A proline sat in a short loop between a helix and a strand, with a valine on either side. It marked one end of our site on a DUF2218 domain-containing protein from Burkholderia, and the binder facing it was a nanobody. Every structure and outcome here came from a model's prediction, not from an experiment.

Here was the target: MTARTMPNAQPAPFVSTAELTLPQADRVLFKLCKHYAIKVPVVFDEHRATVDFPYGVCRMLRTDDQLSLRCEADAADKLAQIQYVMDEHLALMSRNRQLVVEWQRA

And here was the starting nanobody: QLQLVESGGGLVQPGGSLRLSCEASGSTLSDYLTAWYRQAPGKQRELVAPIISTGRKDYADSVKGRFTISRDNAKNTVYLQMNSLRPEDTAIYYCAAPGYDIRSPKQHWGKGTPVTVSS

Predicted structure:
């Protein structure tokens, strides 16, 4: 007997965050969400997004040209995989191959 | 064919509470991301609260501490418990689930349930 309405019994012990300032962050957020939605579940509006990767979750919040990221996973290697994917796609969608995302473990 | 039906909206005084329900048919919600959105007159649709496949939840800053999303897998239903309601919470509330298999990649929406908070 498993109660599927119980609170989340699987906390994500591994969390990292980043803050970015990006030109046209609204377009970058939109491009990221549309791209990811081809392959994984995504919900978003013009300010917020949740991307439900098989290996964890990435949440995004945009305020003007600032983009705040919070990634969660149940293992350190899975968290690193999310960070790698986000690094690649942020650089691509912002058209800035020199973009460096500075992740902070929380 | 996933169908989502919202209910539980209505007229409530400021400080009051409402519980919205989003009942799904045609697919199981428990394995997939589901979210509540709202749209006030003249505004764009706002993401209010997602619940992901593992059951983790998040909230827009404007509702944190007042709203709680939850899921009852036996009833294939997602809820939004809304406490301490304010006039600015007045909106049509929508349940949404993104396409989560190759055959249905499009976002699925309910018809919405209106919520009015006024004295």
């Amino acid at each position: 007997m498993t109660a599927r309405t119980m609170p989340n019994a699987q906390p994500a012990p591994f969390v990292s965050t980043a803050e970015l300032t990006l030109p046209q962050a609204d377009r970058v957020l939109f491009k990221l969400c549309k791209h990811y939605a081809i392959k994984v579940p995504v919900v978003f509006d013009e300010h917020r997004a949740t991307v439900d990767f098989p290996y964890g979750v990435c949440r995004m919040l945009r305020t003007d040209d600032q983009l705040s990221l919070r990634c969660e996973a149940d293992a350190a290697d899975k968290l690193a995989q999310i960070q790698y994917v986000m690094d690649e796609h942020l650089a691509l969608m912002s058209r800035n191959r020199q973009l460096v995302v500075e992740w902070q473990r929380a | 064919q996933l169908q989502l039906v919202e209910s539980g909206g209505g007229l409530v005084q400021p400080g009051g509470s409402l519980r919205l329900s989003c009942e799904a048919s045609g697919s199981t919600l428990s394995d997939y991301l589901t979210a509540w959105y709202r749209q006030a007159p003249g505004k764009q649709r706002e993401l209010v609260a997602p619940i992901i496949s593992t059951g983790r939840k998040d909230y827009a800053d404007s509702v944190k501490g007042r709203f709680t999303i939850s899921r009852d897998n036996a009833k294939n239903t997602v809820y939004l418990q809304m406490n301490s309601l304010r006039p600015e919470d007045t909106a049509i509330y929508y349940c949404a689930a993104p396409g989560y298999d190759i055959r249905s990649p499009k976002q699925h929406w309910g018809k919405g349930t209106p919520v009015t908070v006024s004295s």

I'll number each chain sequentially, without an antibody scheme, which makes that proline Pro41. The binder's Leu33 in CDR1 and Pro98 in CDR3 both lay against target Pro41, Val42 and Val43, and its Tyr100 also met Pro41. Framework residues Tyr37 and Leu47 hydrogen-bonded to target Phe44 and Asp45, respectively. In CDR2, Pro50 rested on target Thr50, and Ile52 on target Asp52 and Val57. Each variant was made from the best design so far, the incumbent, and compared with it.

For L33D/K57T, the computed result was far weaker binding. No reliable pose emerged, and the starting design stayed. Binder Lys57, in CDR2, had only grazed target Arg59, whereas Leu33 had covered a nonpolar patch. Replacing that leucine with a short, charged side chain was the likelier cause, though the mutations were not separated.

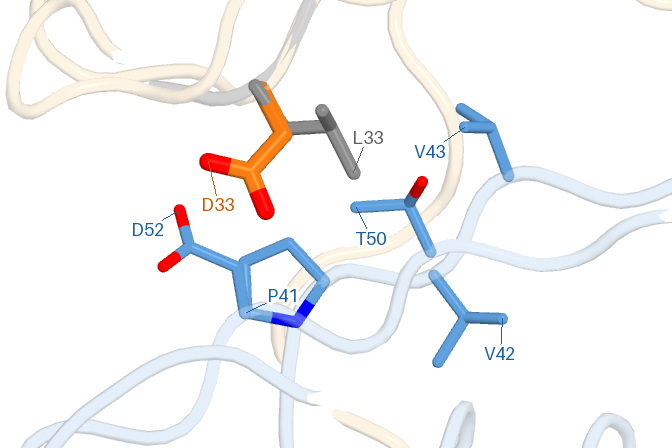
L33D is laid onto the earlier pose, with the old side chain gray, the new one orange, and target Pro41, Val42, Val43, Thr50 and Asp52 blue. Each close-up shows one of several predicted models, with close polar atoms joined by dashes; the text counts only contacts that most of the models share.

What K57T/G99R did to predicted binding was improve it greatly, and this variant became the incumbent. Thr57 still only grazed target Arg59, and position 99 in CDR3 had no lasting contact before or after. Next door, however, binder Tyr100 now met target Ile38 and Lys39, so losing a flexible glycine may have reshaped the loop. Binder Arg56 also came near the like-charged target Arg59. Neither mutation could be credited alone.

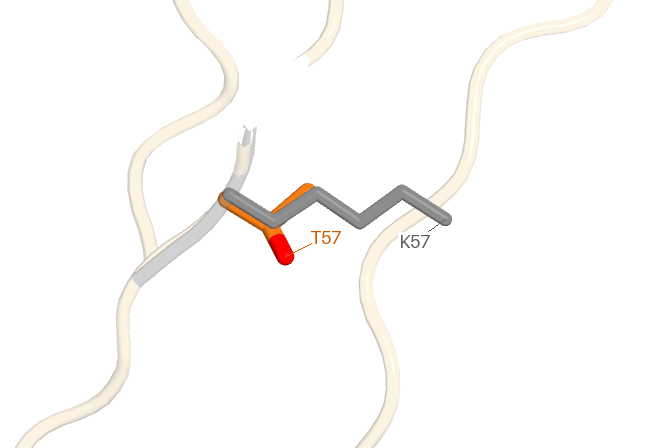
K57T is shown close up, with no target residue near enough to draw.

The modelled effect of Y100H on binding, judged against the incumbent, was a large reduction. Tyrosine had leaned on target Ile38 and Lys39, while histidine lay against Lys39, Val40 and Pro41. The smaller, more polar ring perhaps covered this largely nonpolar stretch less well. Tyrosine stayed.

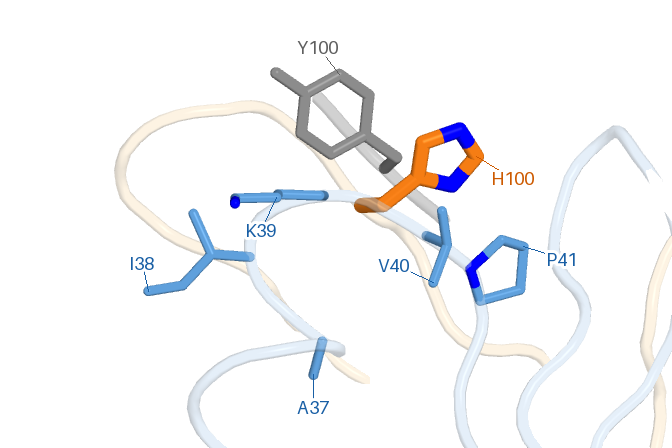
Y100H appears with target Ala37, Ile38, Lys39, Val40 and Pro41.

L33M was predicted to make the nanobody a much looser binder, and was dropped. Leucine had touched target Pro41, Val42, Val43 and Asp52; with methionine, the binder could not be placed with confidence. Methionine is also nonpolar, but unbranched and more flexible, which suggested that shape mattered here.

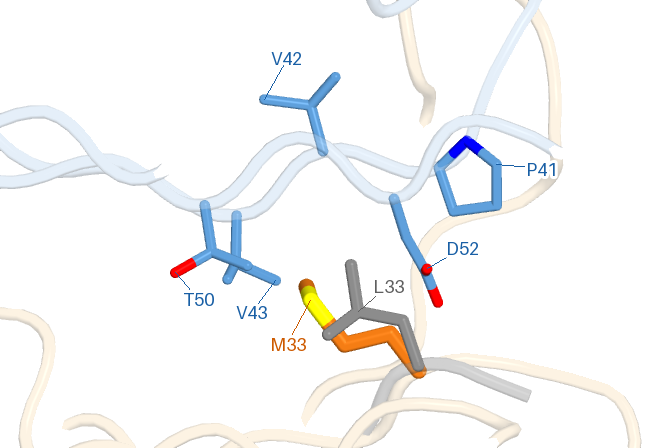
L33M is overlaid on the earlier pose beside target Pro41, Val42, Val43 and Asp52.

Introducing L33D/Q107L sharply lowered the predicted affinity, and the incumbent held. No dependable complex was left to inspect. Gln107 in CDR3 had merely brushed target Val42 and Val43, so suspicion again fell on trading leucine for a carboxylate, which is costly to bury against proline and valines.

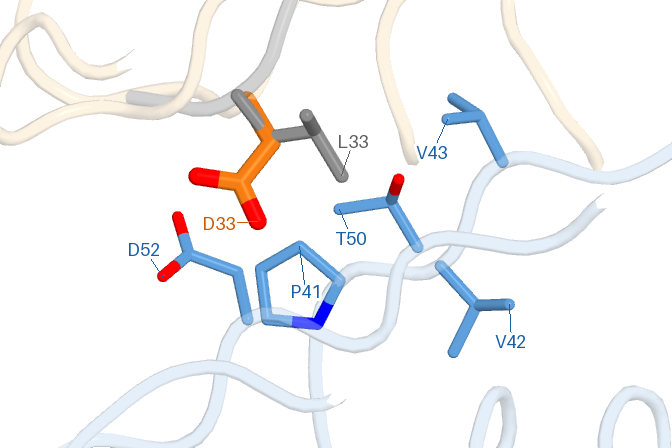
L33D is superimposed on the earlier pose near target Pro41, Val42 and Val43.

For P98V, the calculation gave tighter binding, and we had a new incumbent. The CDR3 proline had contacted target Pro41 and Val43, and valine kept only Pro41. Farther along, though, binder Ser104 gained a hydrogen bond to the backbone of target Ile38, and binder Pro105 settled against target Lys39 and Val40. Releasing proline's backbone constraint may have helped the loop fit, apparently outweighing the contacts lost between binder Leu33 and target Asp52, and between binder Gln44 and target Glu46.

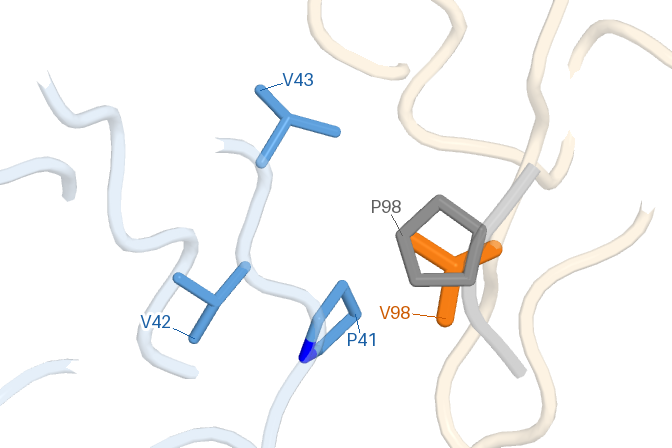
P98V is shown with target Pro41, Val42 and Val43.

What L33W did to modelled binding was reduce it severely, so leucine remained. Its fit against target Pro41, Val42 and Val43 gave way to an uncertain pose. Presumably the broad indole ring could not occupy the same space.

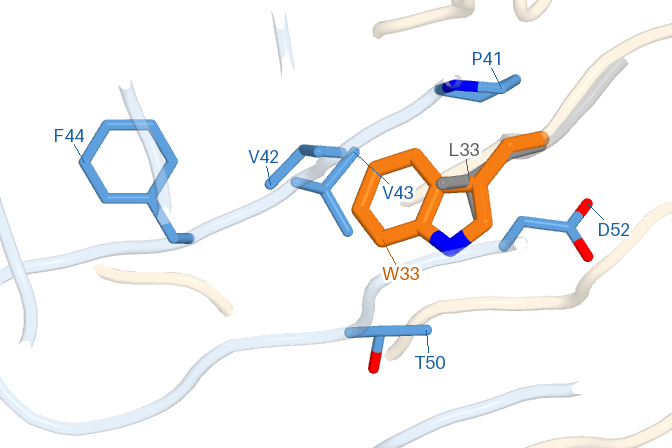
L33W is laid onto the earlier pose beside target Pro41, Val42, Val43 and Phe44.

The predicted effect of D31T was about neutral. Neither aspartate nor threonine at this CDR1 position held a contact with the target, so the charge seemed to matter little. The mutation was not carried forward.

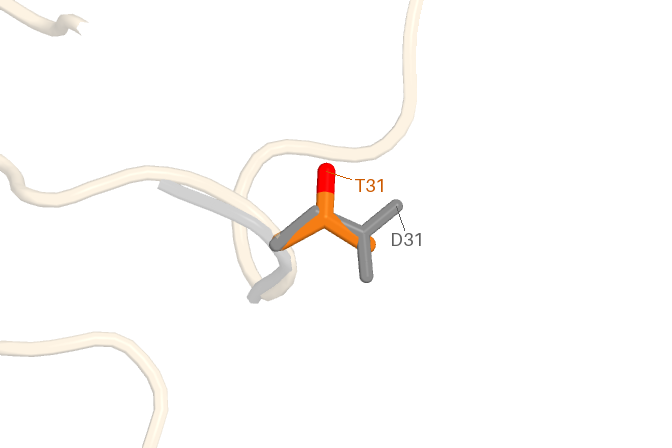
D31T is shown without target residues, none being close enough to draw.

Y59L/D101S was expected to make the binder neither tighter nor looser, and was not adopted. In CDR2, leucine skimmed target Arg48 as tyrosine had, while position 101 in CDR3 stayed unengaged. Binder Leu47 and Asp58 gained backbone hydrogen bonds with target Arg48, a reminder that added contacts need not mean a better design.

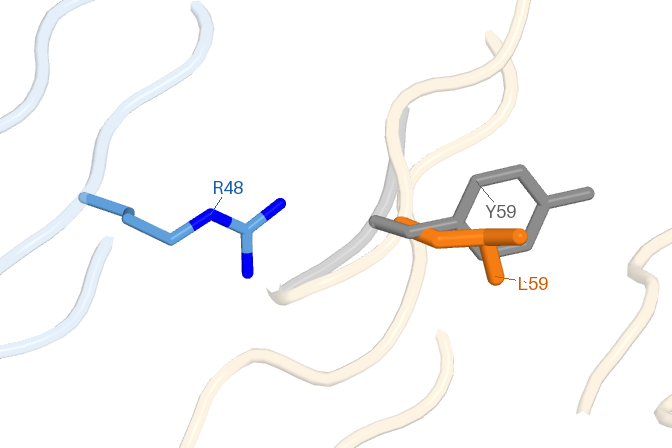
Y59L appears beside target Arg48.

Introducing L33Y/V98P lowered the computed affinity steeply, leaving the incumbent in place. Binder Leu33 and Val98 had both met target Pro41, and the variant had no trustworthy pose. It combined a bulky aromatic at 33 with the reversal of an earlier gain at 98, so both mutations could have contributed.

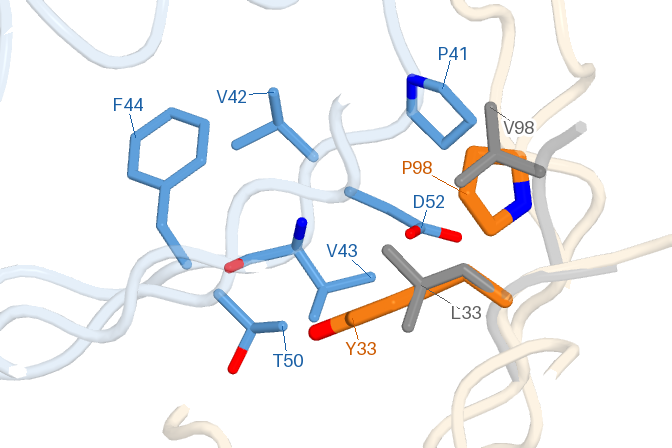
L33Y/V98P is overlaid on the earlier pose near target Pro41, Val42, Val43 and Phe44.

For R56Y, the prediction was tighter binding, and the variant took over as incumbent. The CDR2 arginine had made only glancing contact with target Arg59 and Glu72. Tyrosine lay against target Val57 and Glu72, plausibly supplying a packing surface while removing a positive charge near Arg59. Elsewhere, binder Leu47 gained a backbone hydrogen bond with target Arg48, and binder Tyr100 returned to target Pro41.

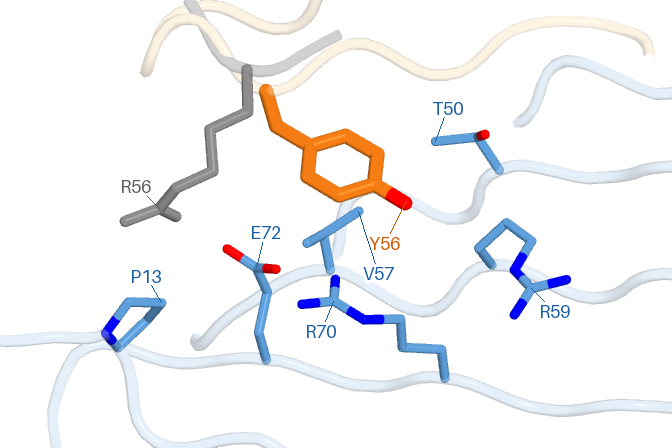
R56Y is shown among target Pro13, Thr50, Val57, Arg59, Arg70 and Glu72.

What V98T did to predicted binding was essentially nothing, and valine stayed. Threonine, branched like valine, kept the contact with target Pro41. Around target Arg48, the binder gained a backbone hydrogen bond from Tyr59 and a salt bridge from Asp61, but lost Leu47's hydrogen bond and Ala60's packing, and brought its positive Lys64 close. Those changes may have cancelled out.

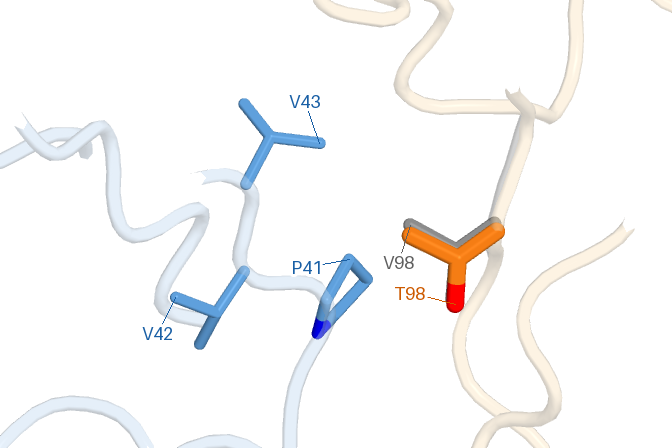
V98T appears with target Pro41, Val42 and Val43.

The computed effect of P50E/S104M was a large reduction in binding, and neither mutation was kept. The pose became unreliable. Glutamate put a charge where a compact proline had rested on target Thr50, and methionine lacked the hydroxyl with which serine could bond to the backbone of target Ile38. Either might have been responsible.

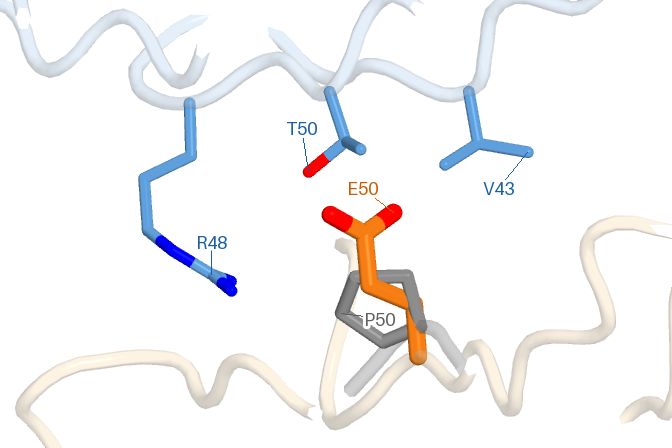
P50E is superimposed on the earlier pose beside target Val43, Arg48 and Thr50.

Introducing I102T kept the predicted affinity about where it was, and the incumbent stood. This CDR3 position had no persistent target contact with either side chain. Binder Ala60 came away from target Arg48 at no evident cost.

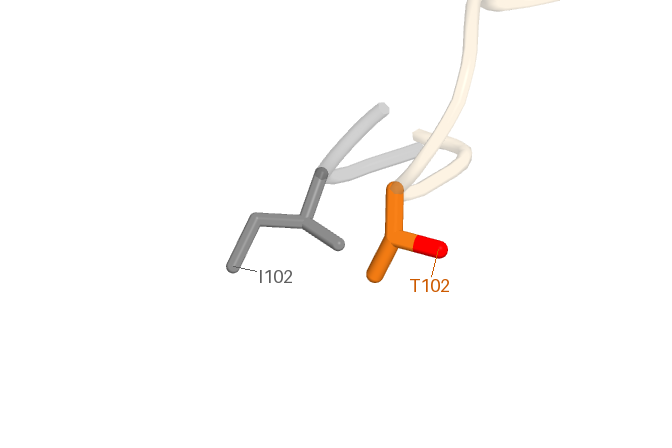
I102T is shown close up, with no target residue within drawing range.

I52K/Y100I made the nanobody a far looser binder in the model, and was set aside. No convincing pose remained. Binder Ile52 had lain against target Asp52 and Val57, and binder Tyr100 against target Pro41. Lysine might seem a natural partner for that aspartate, but it sacrificed a branched nonpolar surface, while the other mutation removed an aromatic ring. Their costs could not be separated.

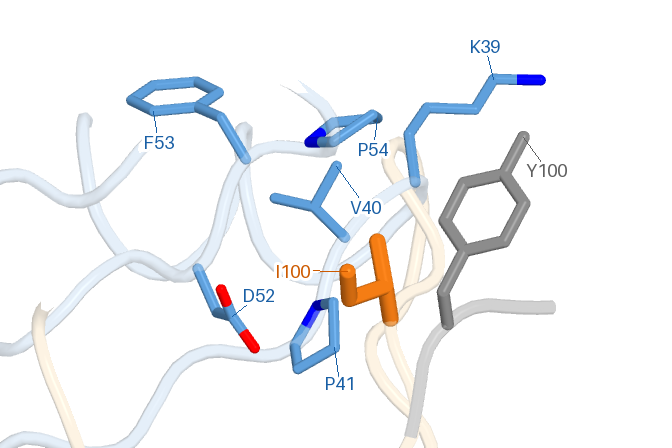
Y100I is laid onto the earlier pose near target Lys39, Val40, Pro41, Asp52, Phe53 and Pro54.

For Y56H/R103M, computed binding was much weaker, so the incumbent remained. Histidine scarcely reached target Val57 and Glu72, where tyrosine had made solid contact. In CDR3, methionine lost arginine's faint touch on target Ile38. The contacts pointed more toward position 56, without isolating it.

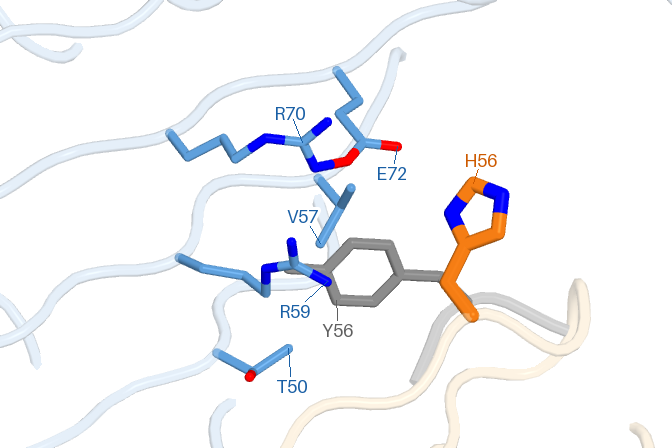
Y56H appears with target Thr50, Val57, Arg59, Arg70 and Glu72.

What Y59D/V98T did to expected binding was reduce it, and it was not retained. Thr98 still met target Pro41, but binder Tyr100 no longer did, and Asp59 lost tyrosine's light contact with target Arg48. Since V98T alone had been neutral, the aspartate, or its combination with threonine, was the probable cause. No salt bridge to Arg48 appeared.

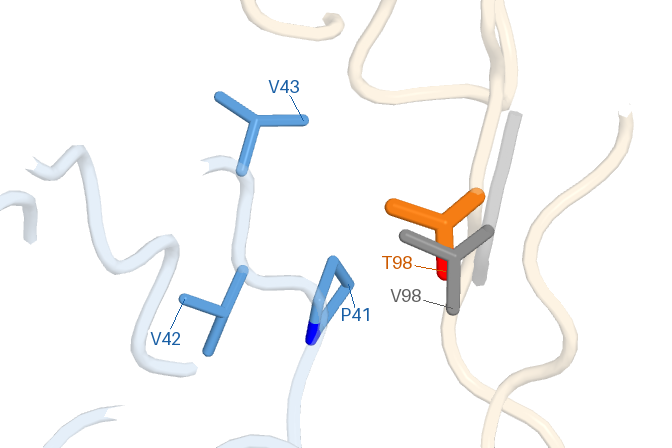
V98T is shown beside target Pro41, Val42 and Val43.

The modelled effect of V98A on binding was a reduction, and valine was kept. Alanine still touched target Pro41, but binder Ser104 lost its hydrogen bond to target Ile38. With threonine tolerated and proline poorer, a small beta-branched residue seemed to support this loop best.

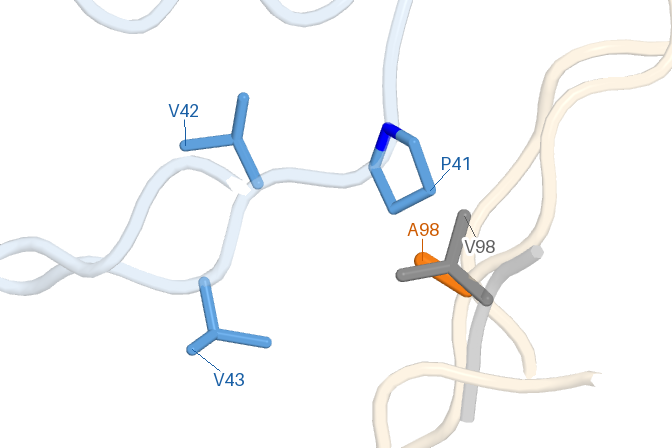
V98A appears with target Pro41, Val42 and Val43.

The best design overall therefore carried R56Y/K57T/P98V/G99R. It had a confidently modelled interface and was predicted to bind far better than the start.

Its sequence was: QLQLVESGGGLVQPGGSLRLSCEASGSTLSDYLTAWYRQAPGKQRELVAPIISTGYTDYADSVKGRFTISRDNAKNTVYLQMNSLRPEDTAIYYCAAVRYDIRSPKQHWGKGTPVTVSS

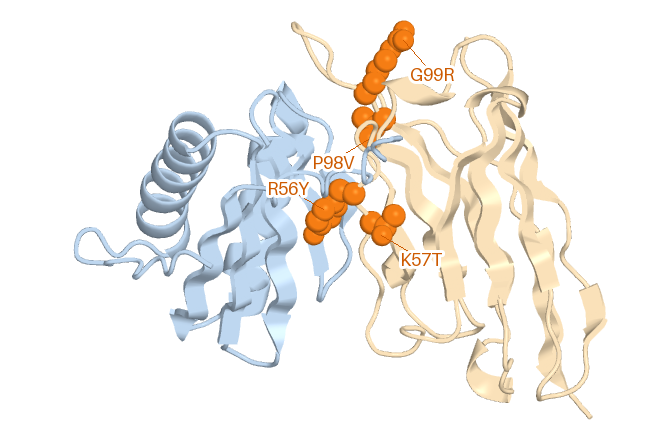
The whole final complex shows the target in pale blue, the binder in pale orange, and side chains that differ from the start as orange spheres.

So what did this target want from a binder? The predictions favored leucine at binder position 33, against target Pro41, Val42 and Val43. In CDR3, they favored valine or threonine at 98 and tyrosine at 100, both meeting target Pro41, with Ser104 and Pro105 reaching the helix end and adjoining loop. In CDR2, they favored tyrosine at 56, against target Val57 and Glu72. The nonpolar Pro50 and Ile52 also looked worth keeping, although they were only changed alongside other positions. Thr57 and Arg99 helped as a pair despite little direct contact, and the framework hydrogen bonds from Tyr37, Gln44 and Leu47 were present but untested.

The predictions disfavored every variant that replaced Leu33, whether with a charged, flexible or aromatic side chain, as well as alanine or proline at 98 and histidine at 100. Paired mutations also cast doubt on histidine at 56 and on new charges at 50, 52 and 59. There appeared to be room for change at 31, 101 and 102, which had no steady hold on the target, but around the target's Pro41 the predictions favored a close match in shape.